# A nanobody against the HigB-1 toxin

A glutamate on a short helix sits in the middle of this site on HigB-1, the plasmid maintenance killer toxin of Neisseria zoodegmatis. Hydrophobic side chains lie beside it, and the toxin's N-terminal segment runs nearby. All structures and binding effects described here were computed, not measured.

Target: MIKSFKHKGLAIFFETGNKAGIQANHAEKLKLQLSALNRATSPRDVNAPGWQLHQLSGNLKDHWSIKVNGNWRITFRFNGNDVEVVDYQDYH

Starting nanobody: EVQLVESGGGLVQAGGSLRLFCAASGFTVSSYRMAWLRQAPGKRREWVALIAIAGYTLYADSVKDRFTISRDNAKNTVSLQMNSLKPEDTAIYFCARYELFREDLWGQGTQVTVSS

Predicted complex (target, then binder):
């Protein structure tokens, strides 16, 4: 289950469906990805085709990344069976 | 029967405080996203505050640092503490239950009127 977000606009979208804090054209993809993260118990549960799941490095080595659209990605970490610090950023 | 009943609304002077209560029946508040929404005259209903299943809280920018949502799992209630009230906060306040990405149940609302 998702326990926390780093991105406020994404948290509002996940909790309410309000799109004001996200790219509106990402809404349908984000619904799929956030729903999958919410039920995921390990990184492999979000290794869907086209999501380009990979582990981050350095001081974020316990974090994972999946592709939304274009250069946008969701990043997160697992704490046991839960997902934490979900973020949403444009990576040039 | 699944039901939400709001209370605690009233007339208050600007700068004052009110506490709203929402009693839930037919379901457990801790199993759902619970929220407060408001609708001012001539405006669309807007979300104000939310408490997630996980326990974290979210606020609209217009009420941040003035309003506090909390839940009492033993009483099966949700409350909204409203401080530093402004005339712009005048609205009907609704307690709501959310499913993923959308609201699916709300009460009849309670009127809050803030006079200058």
């Amino acid at each position: 289950m998702i326990k926390s977000f780093k991105h406020k606009g994404l948290a509002i979208f996940f909790e309410t469906g309000n799109k004001a804090g996200i790219q509106a054209n990402h809404a349908e993809k984000l619904k799929l990805q956030l729903s999958a993260l919410n039920r995921a118990t390990s990184p492999r549960d979000v290794n869907a085709p086209g999501w380009q799941l990979h582990q981050l490095s350095g001081n974020l080595k316990d974090h994972w990344s999946i592709k939304v659209n274009g250069n946008w990605r969701i990043t997160f970490r697992f704490n046991g069976n839960d997902v934490e610090v979900v973020d949403y950023q444009d990576y040039h | 029967e699944v039901q939400l009943v709001e209370s605690g609304g009233g007339l208050v002077q600007a700068g004052g405080s009110l506490r709203l209560f929402c009693a839930a029946s037919g379901f457990t508040v801790s199993s759902y996203r619970m929220a407060w929404l408001r609708q001012a005259p001539g405006k669309r209903r807007e979300w104000v505050a939310l408490i997630a299943i996980a326990g974290y809280t979210l606020y609209a920018d217009s009420v941040k640092d003035r309003f506090t949502i909390s839940r009492d799992n033993a009483k099966n209630t949700v409350s909204l503490q409203m401080n530093s009230l402004k005339p712009e906060d005048t609205a009907i306040y609704f307690c709501a239950r959310y499913e993923l990405f959308r609201e699916d149940l709300w009460g009849q609302g309670t009127q809050v009127t803030v006079s200058s």

Numbering is sequential along each chain, with no antibody scheme. The glutamate, the target's Glu15, was initially surrounded by binder residues from CDR1 and CDR2, while CDR3 reached toward the target's Phe13 and Phe14. Each design was made from, and compared with, the best so far, called the incumbent. Changed residues always belong to the binder, and the residues they contact to the target.

## The CDR2 face and the CDR3 tip

The first design put glycine in place of Leu50, which packed on Glu15, and methionine in place of Leu58, which lay against Ala11, Ile12 and Glu15. It underperformed in silico. No reliable pose emerged; removing one leucine and making the other more flexible may have loosened the fit to the helix.

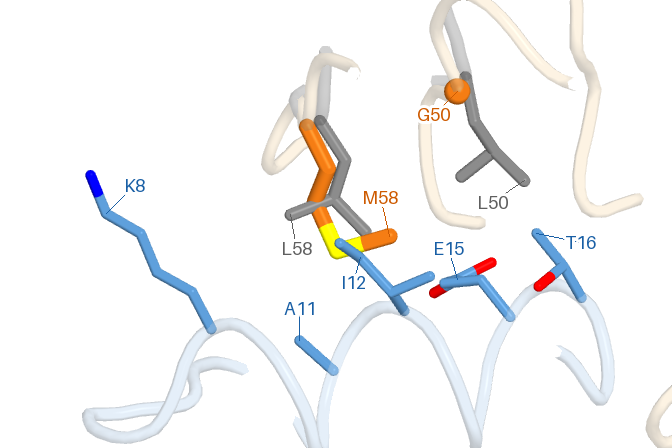
Met58 and Gly50 near the target's Ala11, Ile12 and Glu15, with old side chains gray, new ones orange and target residues blue. In every panel, a dashed line is a polar contact in that particular model; the description keeps to bonds found in a majority of the models.

Next came tyrosine in place of Arg33, which formed a salt bridge with Glu15, and phenylalanine in place of Tyr56, which hydrogen-bonded to Glu15 and touched Lys3 and Phe5. Predicted binding was greatly diminished, and the pose became uncertain. Disturbing both polar partners of the carboxylate was a plausible cause.

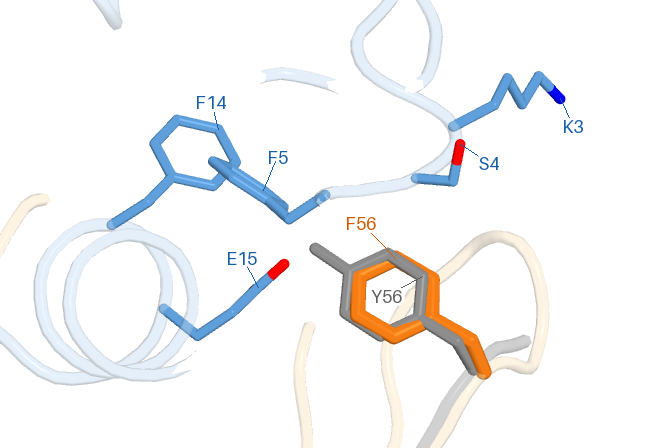
Phenylalanine in place of Tyr56, laid onto the earlier pose, near the target's Lys3, Phe5 and Glu15.

In CDR3, proline went in place of Leu100, which rested on Phe14, and serine in place of Asp104, which had no lasting contact. This design outperformed in silico and became the incumbent. Pro100 only grazed Phe14, but the binder's Phe101 traded its packing on Gly17 for backbone hydrogen bonds to Phe14 and Gly17. Proline may have steadied the loop, though Ser104 could also have contributed.

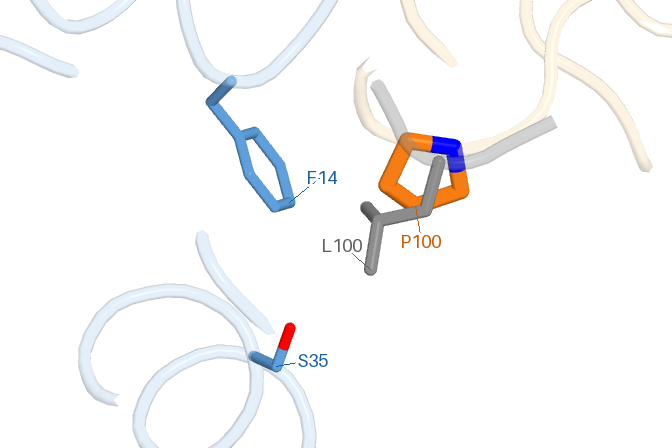
Proline in place of Leu100, beside the target's Phe14 and Ser35.

## Around Glu15 and the end of its helix

Threonine in place of Arg33, which by now touched Phe14 as well as Glu15, was paired with proline in place of Leu50, another Glu15 contact. The pair was predicted to diminish binding sharply. There was no dependable pose to inspect, but proline could have distorted the strand leading into CDR2.

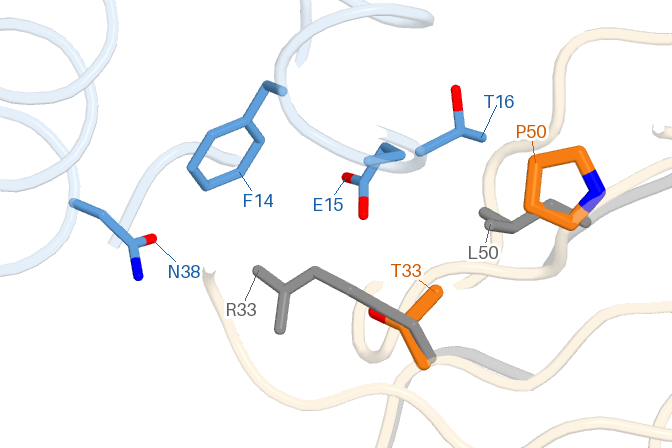
Thr33 and Pro50, laid onto the earlier pose, near the target's Phe14 and Glu15.

Tyr98 packed on Thr16, and Arg102 brushed Glu15, Thr16 and Gly17. With aspartate in place of Tyr98 and glutamine in place of Arg102, the design underperformed badly in silico. Its placement was uncertain. Losing the ring and adding negative charge near Glu15 could both have hurt.

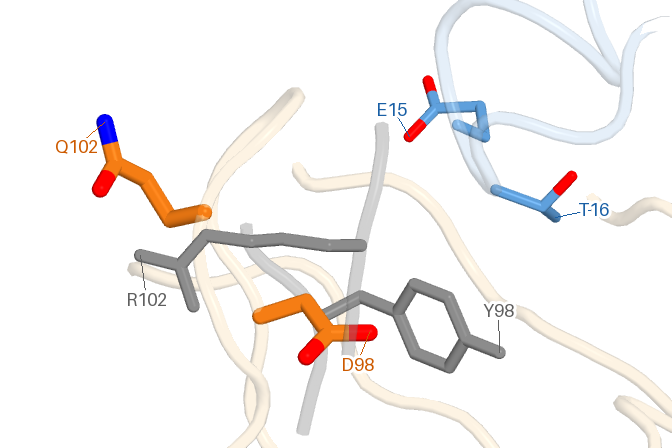
Asp98 and Gln102 with the target's Glu15 and Thr16.

Glutamate in place of Leu50 and glycine in place of Tyr98 altered the contacts with Glu15 and Thr16, respectively. Again the computed loss of binding was large, and no convincing pose formed. Glu50 would probably have repelled Glu15, while glycine offered Thr16 no side chain.

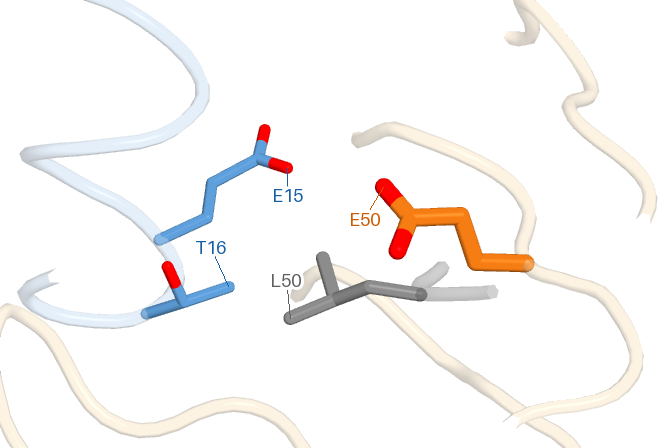
Glutamate in place of Leu50, near the target's Glu15 and Thr16.

Another design had histidine in place of Ala52, which just reached Glu15, and tyrosine in place of Phe101, whose ring nestled among Phe13, Phe14, Lys31 and Leu34. It underperformed by a wide margin in silico, without a trustworthy pose. Either the larger histidine or a hydroxyl in that mostly hydrophobic pocket might have been hard to accommodate.

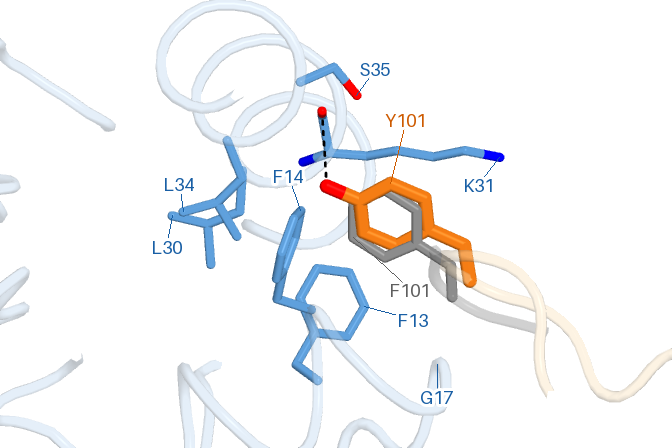
Tyrosine in place of Phe101, among the target's Phe13, Phe14, Lys31 and Leu34.

Leucine in place of Ile53, which touched Met1, came with arginine in place of Tyr98, the partner of Thr16. Together they were predicted to diminish binding. Leu53 still packed on Met1, and Arg98 kept Thr16 and hydrogen-bonded to the Glu15 backbone, but Phe101 lost its backbone hydrogen bonds. The aromatic ring may have supported CDR3 better.

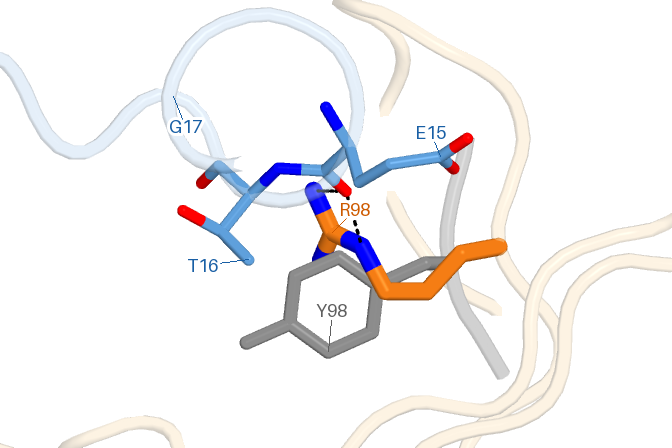
Arginine in place of Tyr98, near the target's Glu15, Thr16 and Gly17.

Leucine in place of Ile53, at Met1, was then combined with serine in place of Arg33, the salt-bridge partner of Glu15. This was predicted to boost binding greatly, and it became the incumbent. Ser33 hydrogen-bonded to Glu15, Leu53 only skimmed Met1, and the Phe101 backbone bonds disappeared, so neither those bonds nor the salt bridge was essential. A compact donor may have suited this crowded spot, although neither change was tested alone. Threonine, also small, might earlier have been undone by Pro50.

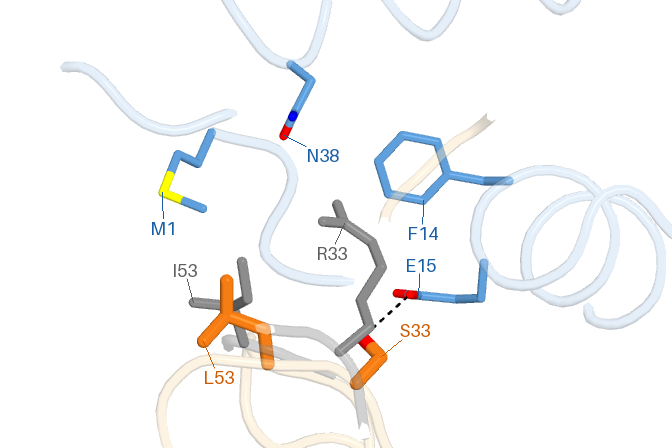
Ser33 and Leu53 with the target's Met1, Phe14 and Glu15.

## The N-terminal segment and the helix flanks

Glutamine went in place of Leu53, at the edge of Met1, and leucine in place of Tyr56, which spanned Lys3, Ser4 and Phe5 and hydrogen-bonded to Glu15. The design underperformed heavily in silico. Gln53 packed on Met1 and Phe101 regained its bond to Phe14, but Leu56 kept only a faint touch on Phe5. Losing the tyrosine's reach and hydroxyl was the likeliest explanation.

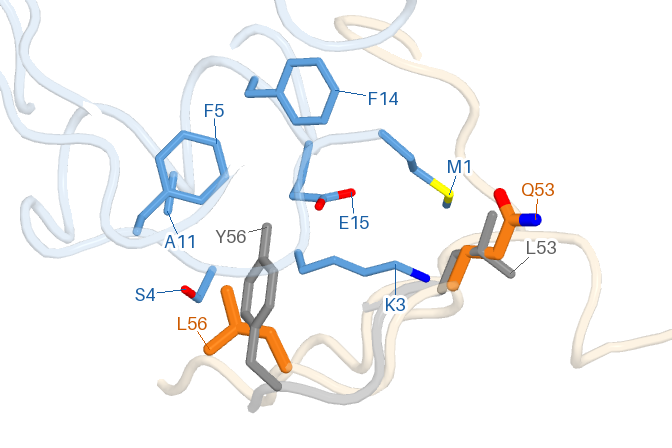
Leu56 and Gln53 near the target's Met1, Lys3, Phe5 and Glu15.

Glycine in place of Ala54, which packed on Lys3, accompanied valine in place of Glu103, which made no persistent contact. The changes were predicted to boost binding, and both were carried forward. Gly54 lay lightly against Met1, Ile2 and Lys3, and Val103 stayed clear of the target. Elsewhere, Leu58 packed on Glu15 again and Phe101 was backbone-bonded to both Phe14 and Gly17. Removing a methyl group or a negative charge may have let the loops settle.

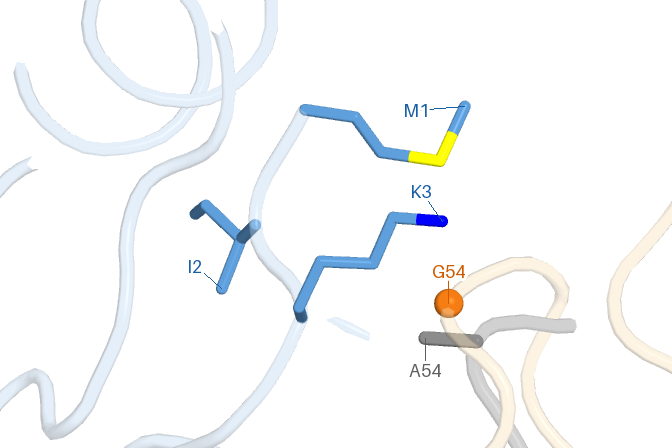
Glycine in place of Ala54, beside the target's Met1, Ile2 and Lys3.

Glutamate in place of Leu58 and glutamine in place of Phe101 altered the packing on Ala11, Ile12 and Glu15 and in the Phe13–Phe14 pocket. Modelled binding was much diminished, with no credible pose. Polar groups presumably matched these hydrophobic surfaces poorly, and Glu58 would also have faced Glu15.

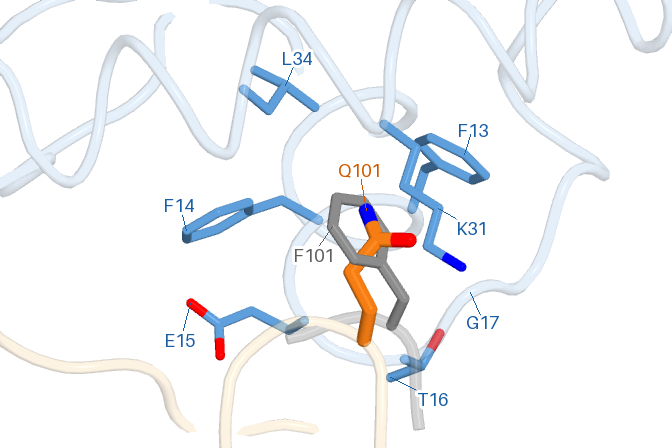
Glutamine in place of Phe101, among the target's Phe13, Phe14, Lys31 and Leu34.

Tyr59 hydrogen-bonded to Lys8 through its backbone, and Arg102 grazed Glu15 and Thr16. Tryptophan in place of Tyr59 and lysine in place of Arg102 left predicted binding about level, so the incumbent stayed. Both contacts persisted, probably because neither depended much on the particular side chain.

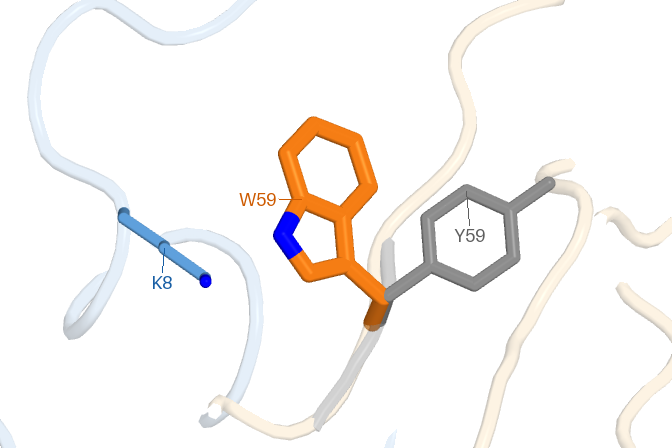
Tryptophan in place of Tyr59, near the target's Lys8.

Arginine in place of Leu53, now packed on Met1, was tried with histidine in place of the lightly engaged Arg102. This design roughly matched the incumbent in silico and was not kept. Arg53 packed on Met1 and His102 brushed Glu15 and Thr16, suggesting that both positions were tolerant.

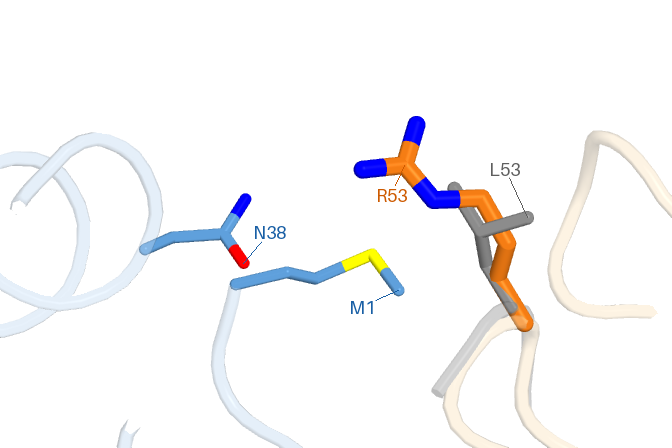
Arginine in place of Leu53, with the target's Met1 and Asn38.

Valine in place of Leu53 and alanine in place of Leu58 shortened the side chains facing Met1 and the Ala11, Ile12 and Glu15 patch. A steep drop in binding was predicted. Val53 hardly reached Met1 and Ala58 only grazed Ile12, although Tyr56 picked up Ala11. Given the apparent tolerance at 53, the gap left at 58 probably mattered more.

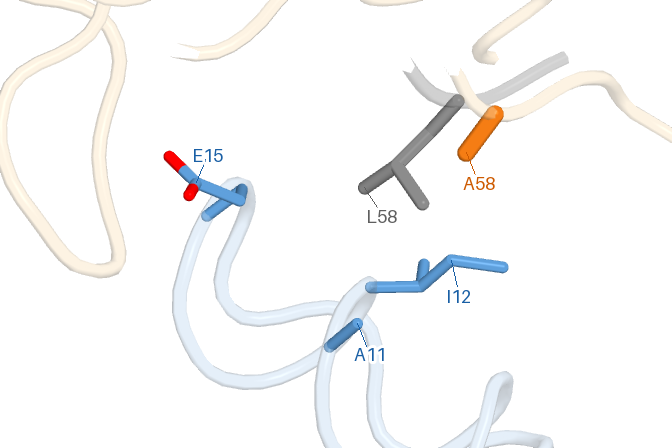
Alanine in place of Leu58, near the target's Ala11, Ile12 and Glu15.

Phenylalanine went in place of Gly54, close to Met1, Ile2 and Lys3, and glycine in place of Pro100, which now packed on Phe14. The design underperformed severely in silico and had no well-defined pose. The ring may have crowded the target's N-terminus, and glycine may have slackened CDR3.

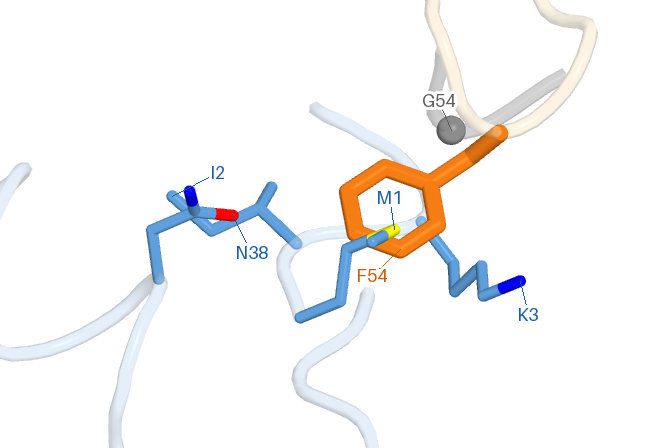
Phenylalanine in place of Gly54, laid onto the earlier pose, near the target's Met1, Ile2 and Lys3.

## The complex as a whole

The best design carried Ser33, Leu53, Gly54, Pro100, Val103 and Ser104. It far outperformed the starting nanobody in silico, with a confidently predicted interface.

Final nanobody: EVQLVESGGGLVQAGGSLRLFCAASGFTVSSYSMAWLRQAPGKRREWVALIALGGYTLYADSVKDRFTISRDNAKNTVSLQMNSLKPEDTAIYFCARYEPFRVSLWGQGTQVTVSS

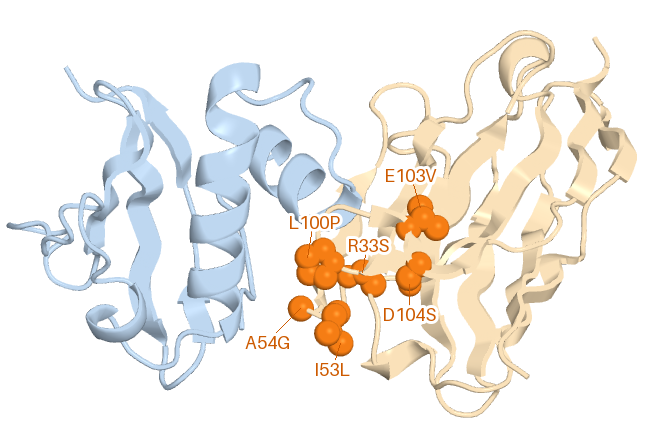
The final complex, with the target pale blue, the binder pale orange and side chains that differ from the start as orange spheres.

Because changes came in pairs, preferences at single positions remain inferences. The predictions favored meeting the target's Glu15 with neutral hydrogen-bond donors, the binder's Ser33 and Tyr56, and flanking it with leucines at 50 and 58. They favored Tyr98 against Thr16, Pro100 against Phe14, Phe101 in the pocket of Phe13, Phe14, Lys31 and Leu34, and minimal bulk at 54. The binder's Trp47 on Ile12 and its Asp61 salt bridge to Lys8 were retained but never varied, while positions 53, 59 and 102 appeared to allow some choice. The predictions argued against acidic residues near Glu15, shrinking the leucines at 50 and 58, replacing the aromatics at 56 and 98, and adding polarity at 101.